Interviewer: Which surface of the target does this antibody Fv cover?

Designer: It covers strands and neighbouring loops of a ferrous iron transporter FeoA-like domain-containing protein, including a stretch near the C-terminus. All structures and binding outcomes here come from computation, not measurement.

Interviewer: The target sequence is: MTLLNELPIGATARVTGYSDRNDPSRRRLLSMGLTPGAVVTVTRRAPLGDPVELTLRGTALCLRREEARIVTVEPLTETLPA

The starting heavy-chain and light-chain sequences are: VH: QVQLQESGPGLVKPSETLSLTCTVSGFSVSKYWLHWVRQAPGKGLEWLGVIFLAEYTEYNTPFTSRLTISVDTSKNQFSLKLSSVTAADTAVYYCARAGRKAFDHWGQGTLVTVSS VL: EIVLTQSPDFQSVTPKEKVTITCRASQSVHNYLHWYQQKPDQSPKLLIKHISTSASGIPSRFSGSGSGTDFTLTINSLEAEDAATYYCQQNLGLLGTFGQGTKLEIK

The predicted pose of the binder on its target:
């Protein structure tokens, strides 16, 4: 299970869900379009890892590290070395 | 060995749909980020869009309403359709494969002319 | 939208000279900056990936450097076969862009 905050800059991933369904941020993130199946790319990360900027279909979204930590993702890579 | 080759009509009438196919060998179309790039005569390279896993697409902003990229996994091909073409769409069209985001393999290119 | 601006647009050069081509991004692209060579009537060819890593089979006279927003392609001792158009490209996000190109001709 990979969390959105674990992705490096330039990584693309598909949202799979939320690791803590009771987190108060979940409703807001869903309303921003961070729903299962959404594809995002991490474009910026501040030196302390907060905030995290990503794109979703060309729209920029900024998340706190604590918010990115509750979003589960599947990395989309073209090769998986053995 | 990795190869990509574009095919399709070289002449398309204005207002019609330009349709091209990229046939690939040496890799599966369902496992790589696959791109279309074009180049108008005497001009620079213009990125058009990308497809991954046979279903995820992103298009360059000017083309979002006219461009469709798709995959046929059974034929190991991916395709481009550009609707409502004008003379401004006259270009050499390239398909390309990305490896770690760099376009490491390109097709030979095919010229498409939009003319009455 | 990330815009890449190359300099110069065109340069006429003498063999054996050092050639420098620059690429400036309108915002940081980190290390997602690549260089391509396109000879007349040919497909583009990857030269340098991720700022400074040579693609397979590329002569050592080609090198890349830079960071963030300012990048350079260098040809340390130009050969006649290096007459071509050179493009930088960024693809930090899924939406990639190319610079406008730099055409090199041999005097």
């Amino acid at each position: 299970m990979t969390l959105l905050n674990e992705l490096p800059i330039g990584a693309t991933a598909r949202v799979t869900g939320y690791s803590d369904r009771n987190d108060p941020s979940r409703r807001r993130l869903l309303s921003m379009g961070l729903t299962p199946g959404a594809v995002v790319t991490v474009t910026r990360r501040a030196p302390l890892g907060d905030p995290v900027e990503l794109t979703l279909r060309g729209t920029a979204l900024c998340l706190r590290r604590e918010e990115a930590r509750i979003v589960t993702v599947e990395p989309l890579t073209e090769t998986l070395p053995a | 060995q990795v190869q990509l080759q574009e095919s399709g009509p070289g002449l398309v009438k204005p207002s019609e749909t330009l349709s091209l196919t990229c046939t690939v060998s040496g890799f599966s179309v369902s496992k790589y980020w696959l791109h279309w790039v074009r180049q108008a005569p005497g001009k620079g390279l213009e990125w058009l869009g990308v497809i991954f896993l046979a279903e995820y697409t992103e298009y360059n902003t000017p083309f979002t309403s006219r461009l469709t990229i798709s995959v046929d996994t059974s034929k190991n091909q991916f395709s481009l359709k550009l609707s409502s073409v004008t003379a401004a769409d006259t270009a050499v069209y390239y398909c390309a494969r990305a490896g770690r985001k760099a376009f490491d393999h390109w097709g030979q290119g095919t010229l498409v002319t939009v003319s009455s | 939208e990330i815009v890449l601006t190359q300099s110069p647009d065109f340069q006429s050069v003498t063999p054996k000279e050092k050639v420098t081509i620059t690429c400036r991004a309108s915002q940081s692209v980190h290390n997602y900056l690549h260089w391509y060579q396109q000879k007349p009537d040919q497909s583009p060819k990857l030269l340098i990936k991720h700022i400074s890593t040579s693609a397979s089979g590329i002569p050592s006279r080609f090198s890349g450097s830079g960071s963030g927003t300012d990048f350079t392609l260098t040809i340390n001792s130009l050969e006649a076969e290096d007459a071509a158009t050179y493009y930088c490209q960024q693809n930090l996000g899924l939406l990639g862009t190319f610079g406008q190109g730099t055409k090199l001709e041999i005097k």

Numbering runs sequentially along each chain, rather than by an antibody scheme. Is binding gained or reduced with heavy-chain Y32T plus light-chain Y32R?

Designer: Reduced, the prediction says, so the start remains the incumbent. Heavy-chain Y32 rests against target E78, while light-chain Y32 covers target I9 and G10 and hydrogen-bonds to the I9 backbone. This candidate cannot be placed reliably, and neither mutation can be blamed alone.

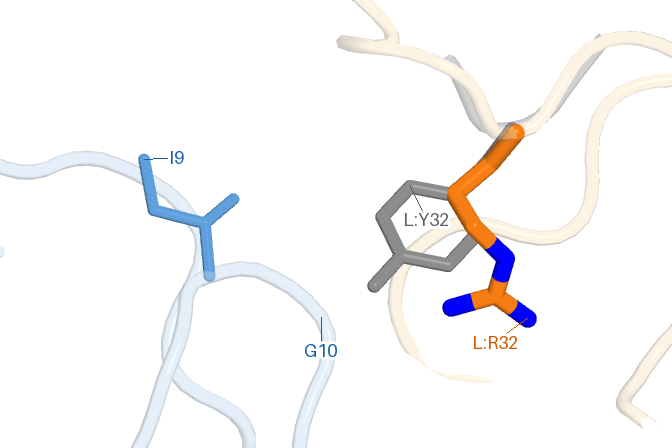
Light-chain Y32R overlaid on the earlier pose near target I9 and G10, with the old side chain gray, the new orange and target residues blue. These views use one predicted model apiece and draw its polar contacts as dashes; the text counts only contacts that most of the models share.

Interviewer: Should a candidate with heavy-chain K31N and light-chain L92Y keep, gain or lose binding?

Designer: It is predicted to lose some. In the incumbent, heavy-chain K31 grazes target E78 and light-chain L92 sits against target T43. Tyrosine might crowd that spot, but with paired mutations and no dependable binding geometry, the cause stays open.

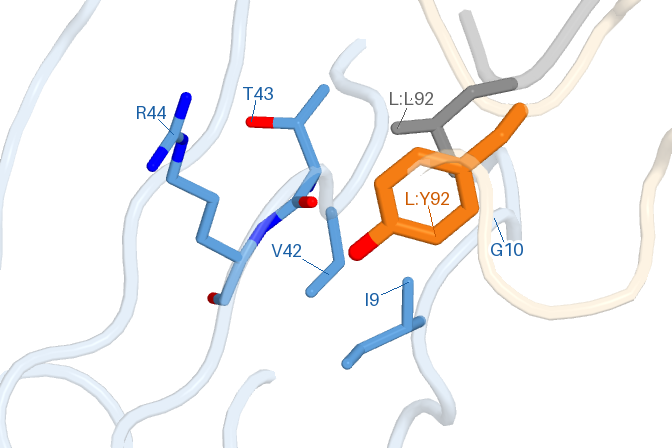
Light-chain L92Y overlaid on the earlier pose near target V42, T43 and R44.

Interviewer: Does heavy-chain F52L improve complementarity at the interface?

Designer: Yes, predicted binding improves greatly, and this becomes the incumbent. Phenylalanine lies against target L76 and T77, whereas leucine only brushes T12 and L76. However, heavy-chain L53 now meets target L76, and heavy-chain K31 forms a backbone-to-backbone hydrogen bond with target T79. The smaller side chain may let these loops settle closer.

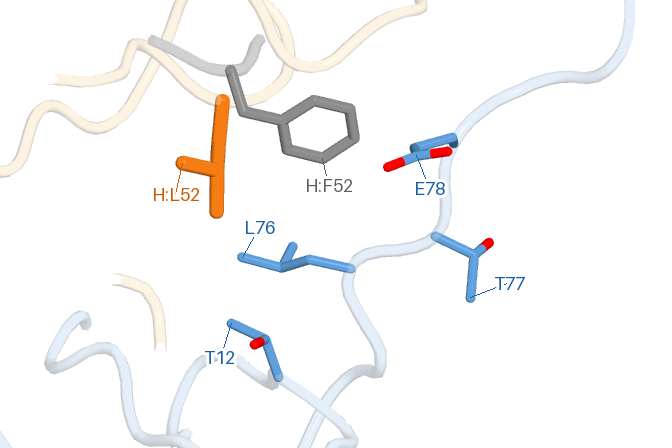
Heavy-chain F52L with target T12, L76, T77 and E78.

Interviewer: Describe how the heavy-chain E55S candidate binds compared with the incumbent.

Designer: Modelled binding is about the same, so the incumbent stays. A salt bridge to target R14 becomes a hydrogen bond, suggesting that a neutral polar partner can serve this arginine too.

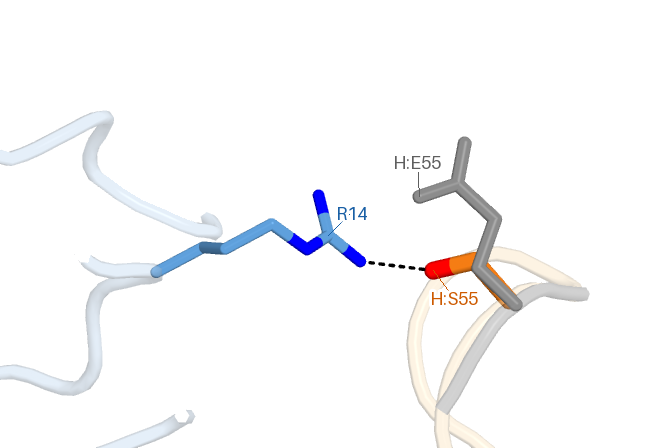
Heavy-chain E55S with target R14.

Interviewer: Would you expect heavy-chain R97W to help engage the target?

Designer: No, it is expected to hinder engagement. Tryptophan presses against target P81, which arginine scarcely reaches, and heavy-chain V2 joins it. But light-chain Y32 loses its packing against target I9, as does light-chain L94 against target T12. The local gain may cost a better fit elsewhere.

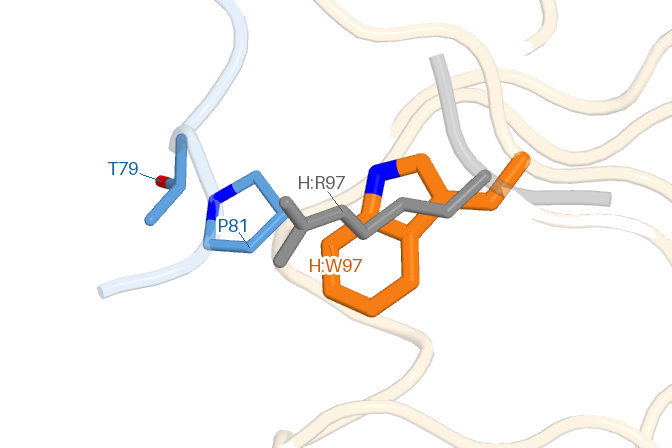
Heavy-chain R97W with target T79 and P81.

Interviewer: Is binding gained or reduced with light-chain L92N?

Designer: Sharply reduced, by prediction. Leucine offers target T43 a nonpolar surface, which suits threonine's methyl group. Asparagine is similar in size but polar, so it may fit poorly, although the candidate's placement is too uncertain to confirm that.

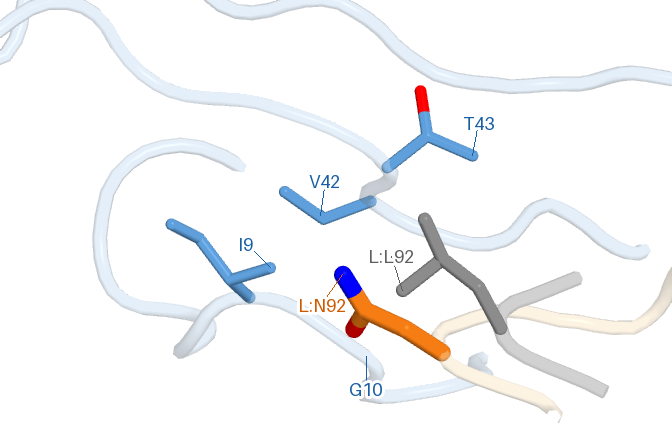
Light-chain L92N with target I9, G10, V42 and T43.

Interviewer: With heavy-chain G99S and light-chain G93P together, is binding likely to hold, rise or fall?

Designer: It is predicted to rise, and both mutations carry forward. At heavy-chain 99, a faint touch on target E78 gives way to packing against P81. Light-chain 93 goes from skimming target T41 to skimming T43 and T55 too, and heavy-chain L53 gains target T77. Replacing glycines may stiffen the loops, but neither mutation earns separate credit.

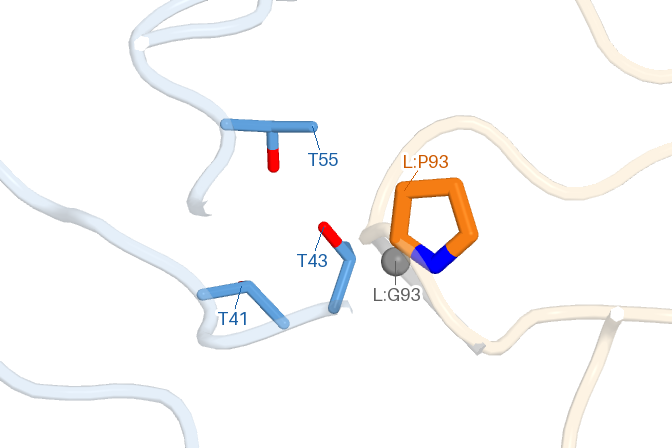
Light-chain G93P with target T41, T43 and T55.

Interviewer: Does heavy-chain W33F make the surfaces more complementary?

Designer: No, computed binding worsens. Either ring rests on target T12, but heavy-chain L53 loses its contact with target T77. The larger tryptophan may help position the adjacent loop.

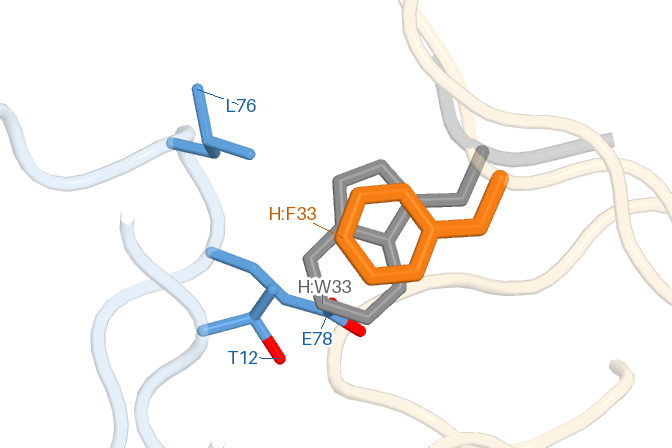
Heavy-chain W33F with target T12, L76 and E78.

Interviewer: How does the heavy-chain R100K candidate compare with the incumbent?

Designer: It is predicted to bind about equally and is not adopted. The backbone hydrogen bond to target E78 survives. Packing against target L80 goes, as does that of heavy-chain Y32 against target T79, apparently at little cost.

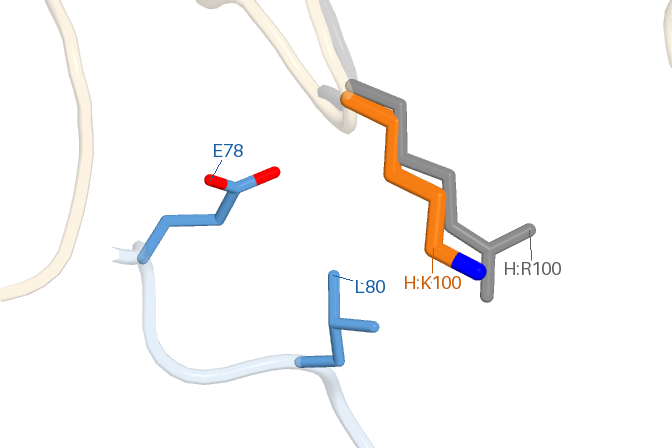
Heavy-chain R100K with target E78 and L80.

Interviewer: Should heavy-chain L53S help the antibody engage?

Designer: No, the prediction is far weaker engagement. Leucine nestles against target L76 and T77, while serine makes no lasting contact. Heavy-chain W33 picks up target L76, but heavy-chain Y32 loses target T79. The leucine's hydrophobic contact appears hard to replace.

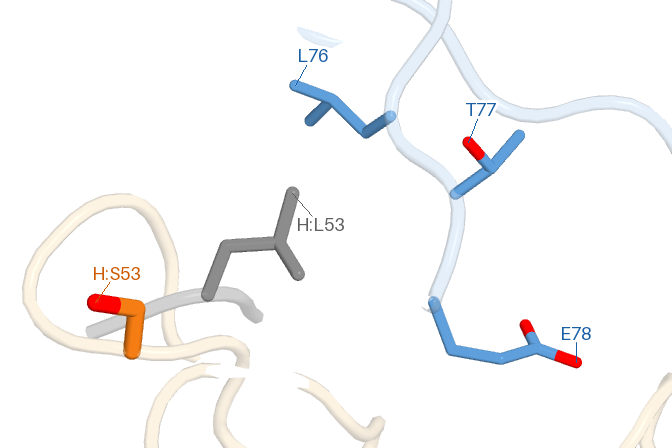
Heavy-chain L53S with target L76, T77 and E78.

Interviewer: Does heavy-chain Y56F increase or reduce binding?

Designer: It reduces predicted binding. Tyrosine leans on target V39, and phenylalanine reaches R14 and L76 as well, so the contacts don't explain the decline. The hydroxyl may suit these partly polar surroundings.

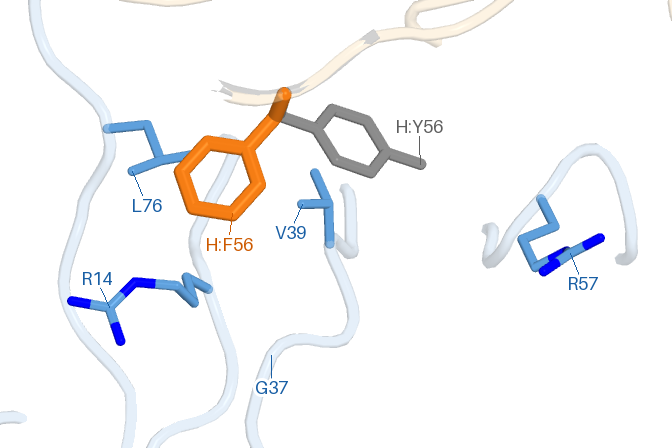
Heavy-chain Y56F with target R14, V39, R57 and L76.

Interviewer: Is the heavy-chain S99H candidate expected to keep, gain or lose binding?

Designer: It is expected to keep roughly the same binding, so serine stays. Histidine contacts target L80 instead of P81. Heavy-chain W33 gains target E78 while heavy-chain L53 loses target T77, exchanges that may cancel out.

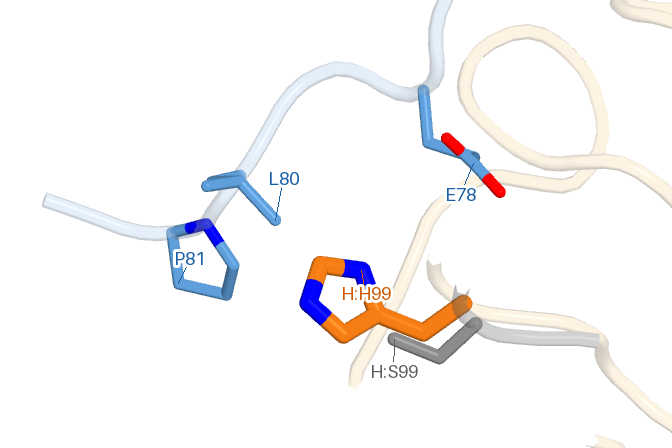
Heavy-chain S99H with target E78, L80 and P81.

Interviewer: Does heavy-chain Y32H improve the fit to the target?

Designer: No, modelled binding is essentially unchanged, and the incumbent stands. Tyrosine's packing against target T79 is traded for a hydrogen bond to that residue's backbone, seemingly an even exchange.

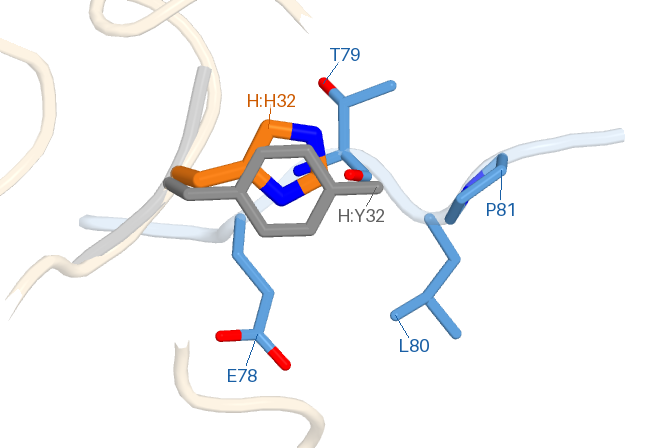
Heavy-chain Y32H with target E78, T79, L80 and P81.

Interviewer: Describe binding with heavy-chain L52H plus heavy-chain R100M, relative to the incumbent.

Designer: It is predicted to be much weaker. Histidine hardly reaches target L76, where leucine sits snugly in the incumbent. Methionine touches target E78 but gives up the backbone hydrogen bond and the L80 contact. Heavy-chain K31 and Y32 also lose their interactions with target T79, and heavy-chain L53 loses target L76. Either mutation could drive this loosening.

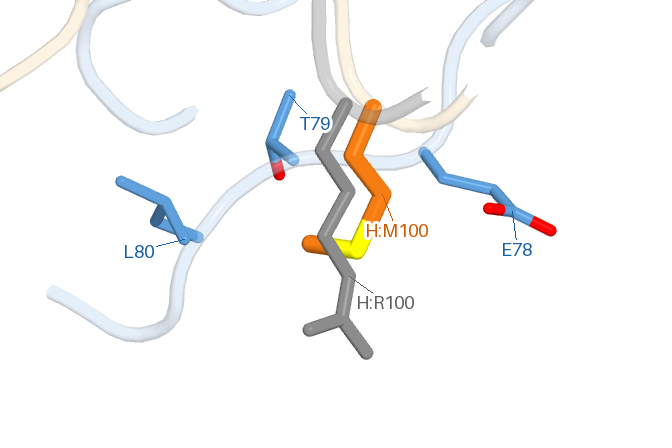
Heavy-chain R100M with target E78, T79 and L80.

Interviewer: Would you expect heavy-chain K31Q with heavy-chain W33M to help?

Designer: No, they are expected to hinder binding severely. In the incumbent, heavy-chain K31 bonds backbone to backbone with target T79, and heavy-chain W33 covers target T12. The candidate has no trustworthy arrangement on the target. Losing the ring is a plausible cause, since glutamine retains the backbone groups, but the effects aren't separated.

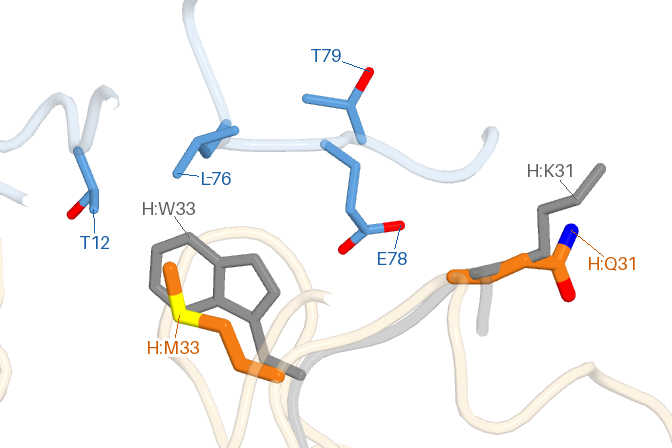
Heavy-chain W33M and K31Q with target T12, L76, E78 and T79.

Interviewer: Is binding gained or reduced with heavy-chain Y32R?

Designer: Gained, in the prediction, making this the incumbent. Tyrosine rests on target T79, whereas arginine only skims E78 through P81. Those light contacts don't account for the gain, though attraction to the acidic E78 might contribute.

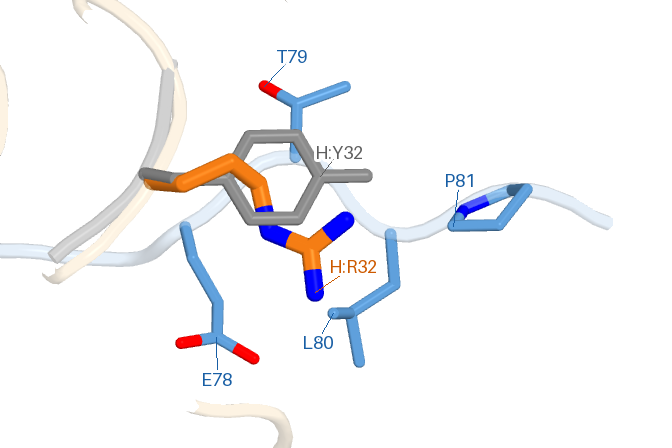
Heavy-chain Y32R with target E78, T79, L80 and P81.

Interviewer: Which candidate is best overall?

Designer: The one combining heavy-chain Y32R, F52L and G99S with light-chain G93P. It is predicted to bind far better than the start, with a confidently modelled interface.

Its sequence is: VH: QVQLQESGPGLVKPSETLSLTCTVSGFSVSKRWLHWVRQAPGKGLEWLGVILLAEYTEYNTPFTSRLTISVDTSKNQFSLKLSSVTAADTAVYYCARASRKAFDHWGQGTLVTVSS VL: EIVLTQSPDFQSVTPKEKVTITCRASQSVHNYLHWYQQKPDQSPKLLIKHISTSASGIPSRFSGSGSGTDFTLTINSLEAEDAATYYCQQNLPLLGTFGQGTKLEIK

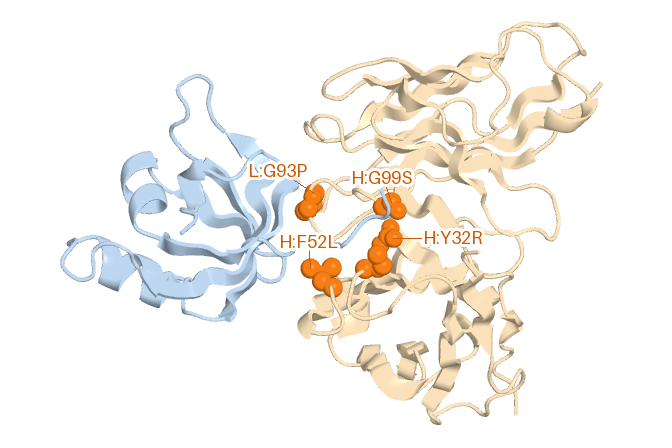
The whole final complex, with the target pale blue, the binder pale orange and side chains that differ from the start as orange spheres.

Interviewer: What does this target want from a binder?

Designer: The predictions favor a close fit along target L76 to L80, with leucines at heavy-chain 52 and 53 and backbone hydrogen bonds involving heavy-chain 31 and 100. Arginine or lysine serves at heavy-chain 100, and arginine does best among the residues tried at heavy-chain 32.

On the strands, they favor heavy-chain W33 over target T12, heavy-chain Y56 against target V39, and nonpolar light-chain L92 against target T43. Heavy-chain 55 can meet target R14 with glutamate or serine. Light-chain Y32 and heavy-chain K101 bond to the target backbone at I9 and G10, though neither is varied alone.

They argue against small polar residues at heavy-chain 53 or light-chain 92, phenylalanine at heavy-chain 33, 52 or 56, and tryptophan at heavy-chain 97. Extra contact at one position is a poor guide unless the rest of the interface holds.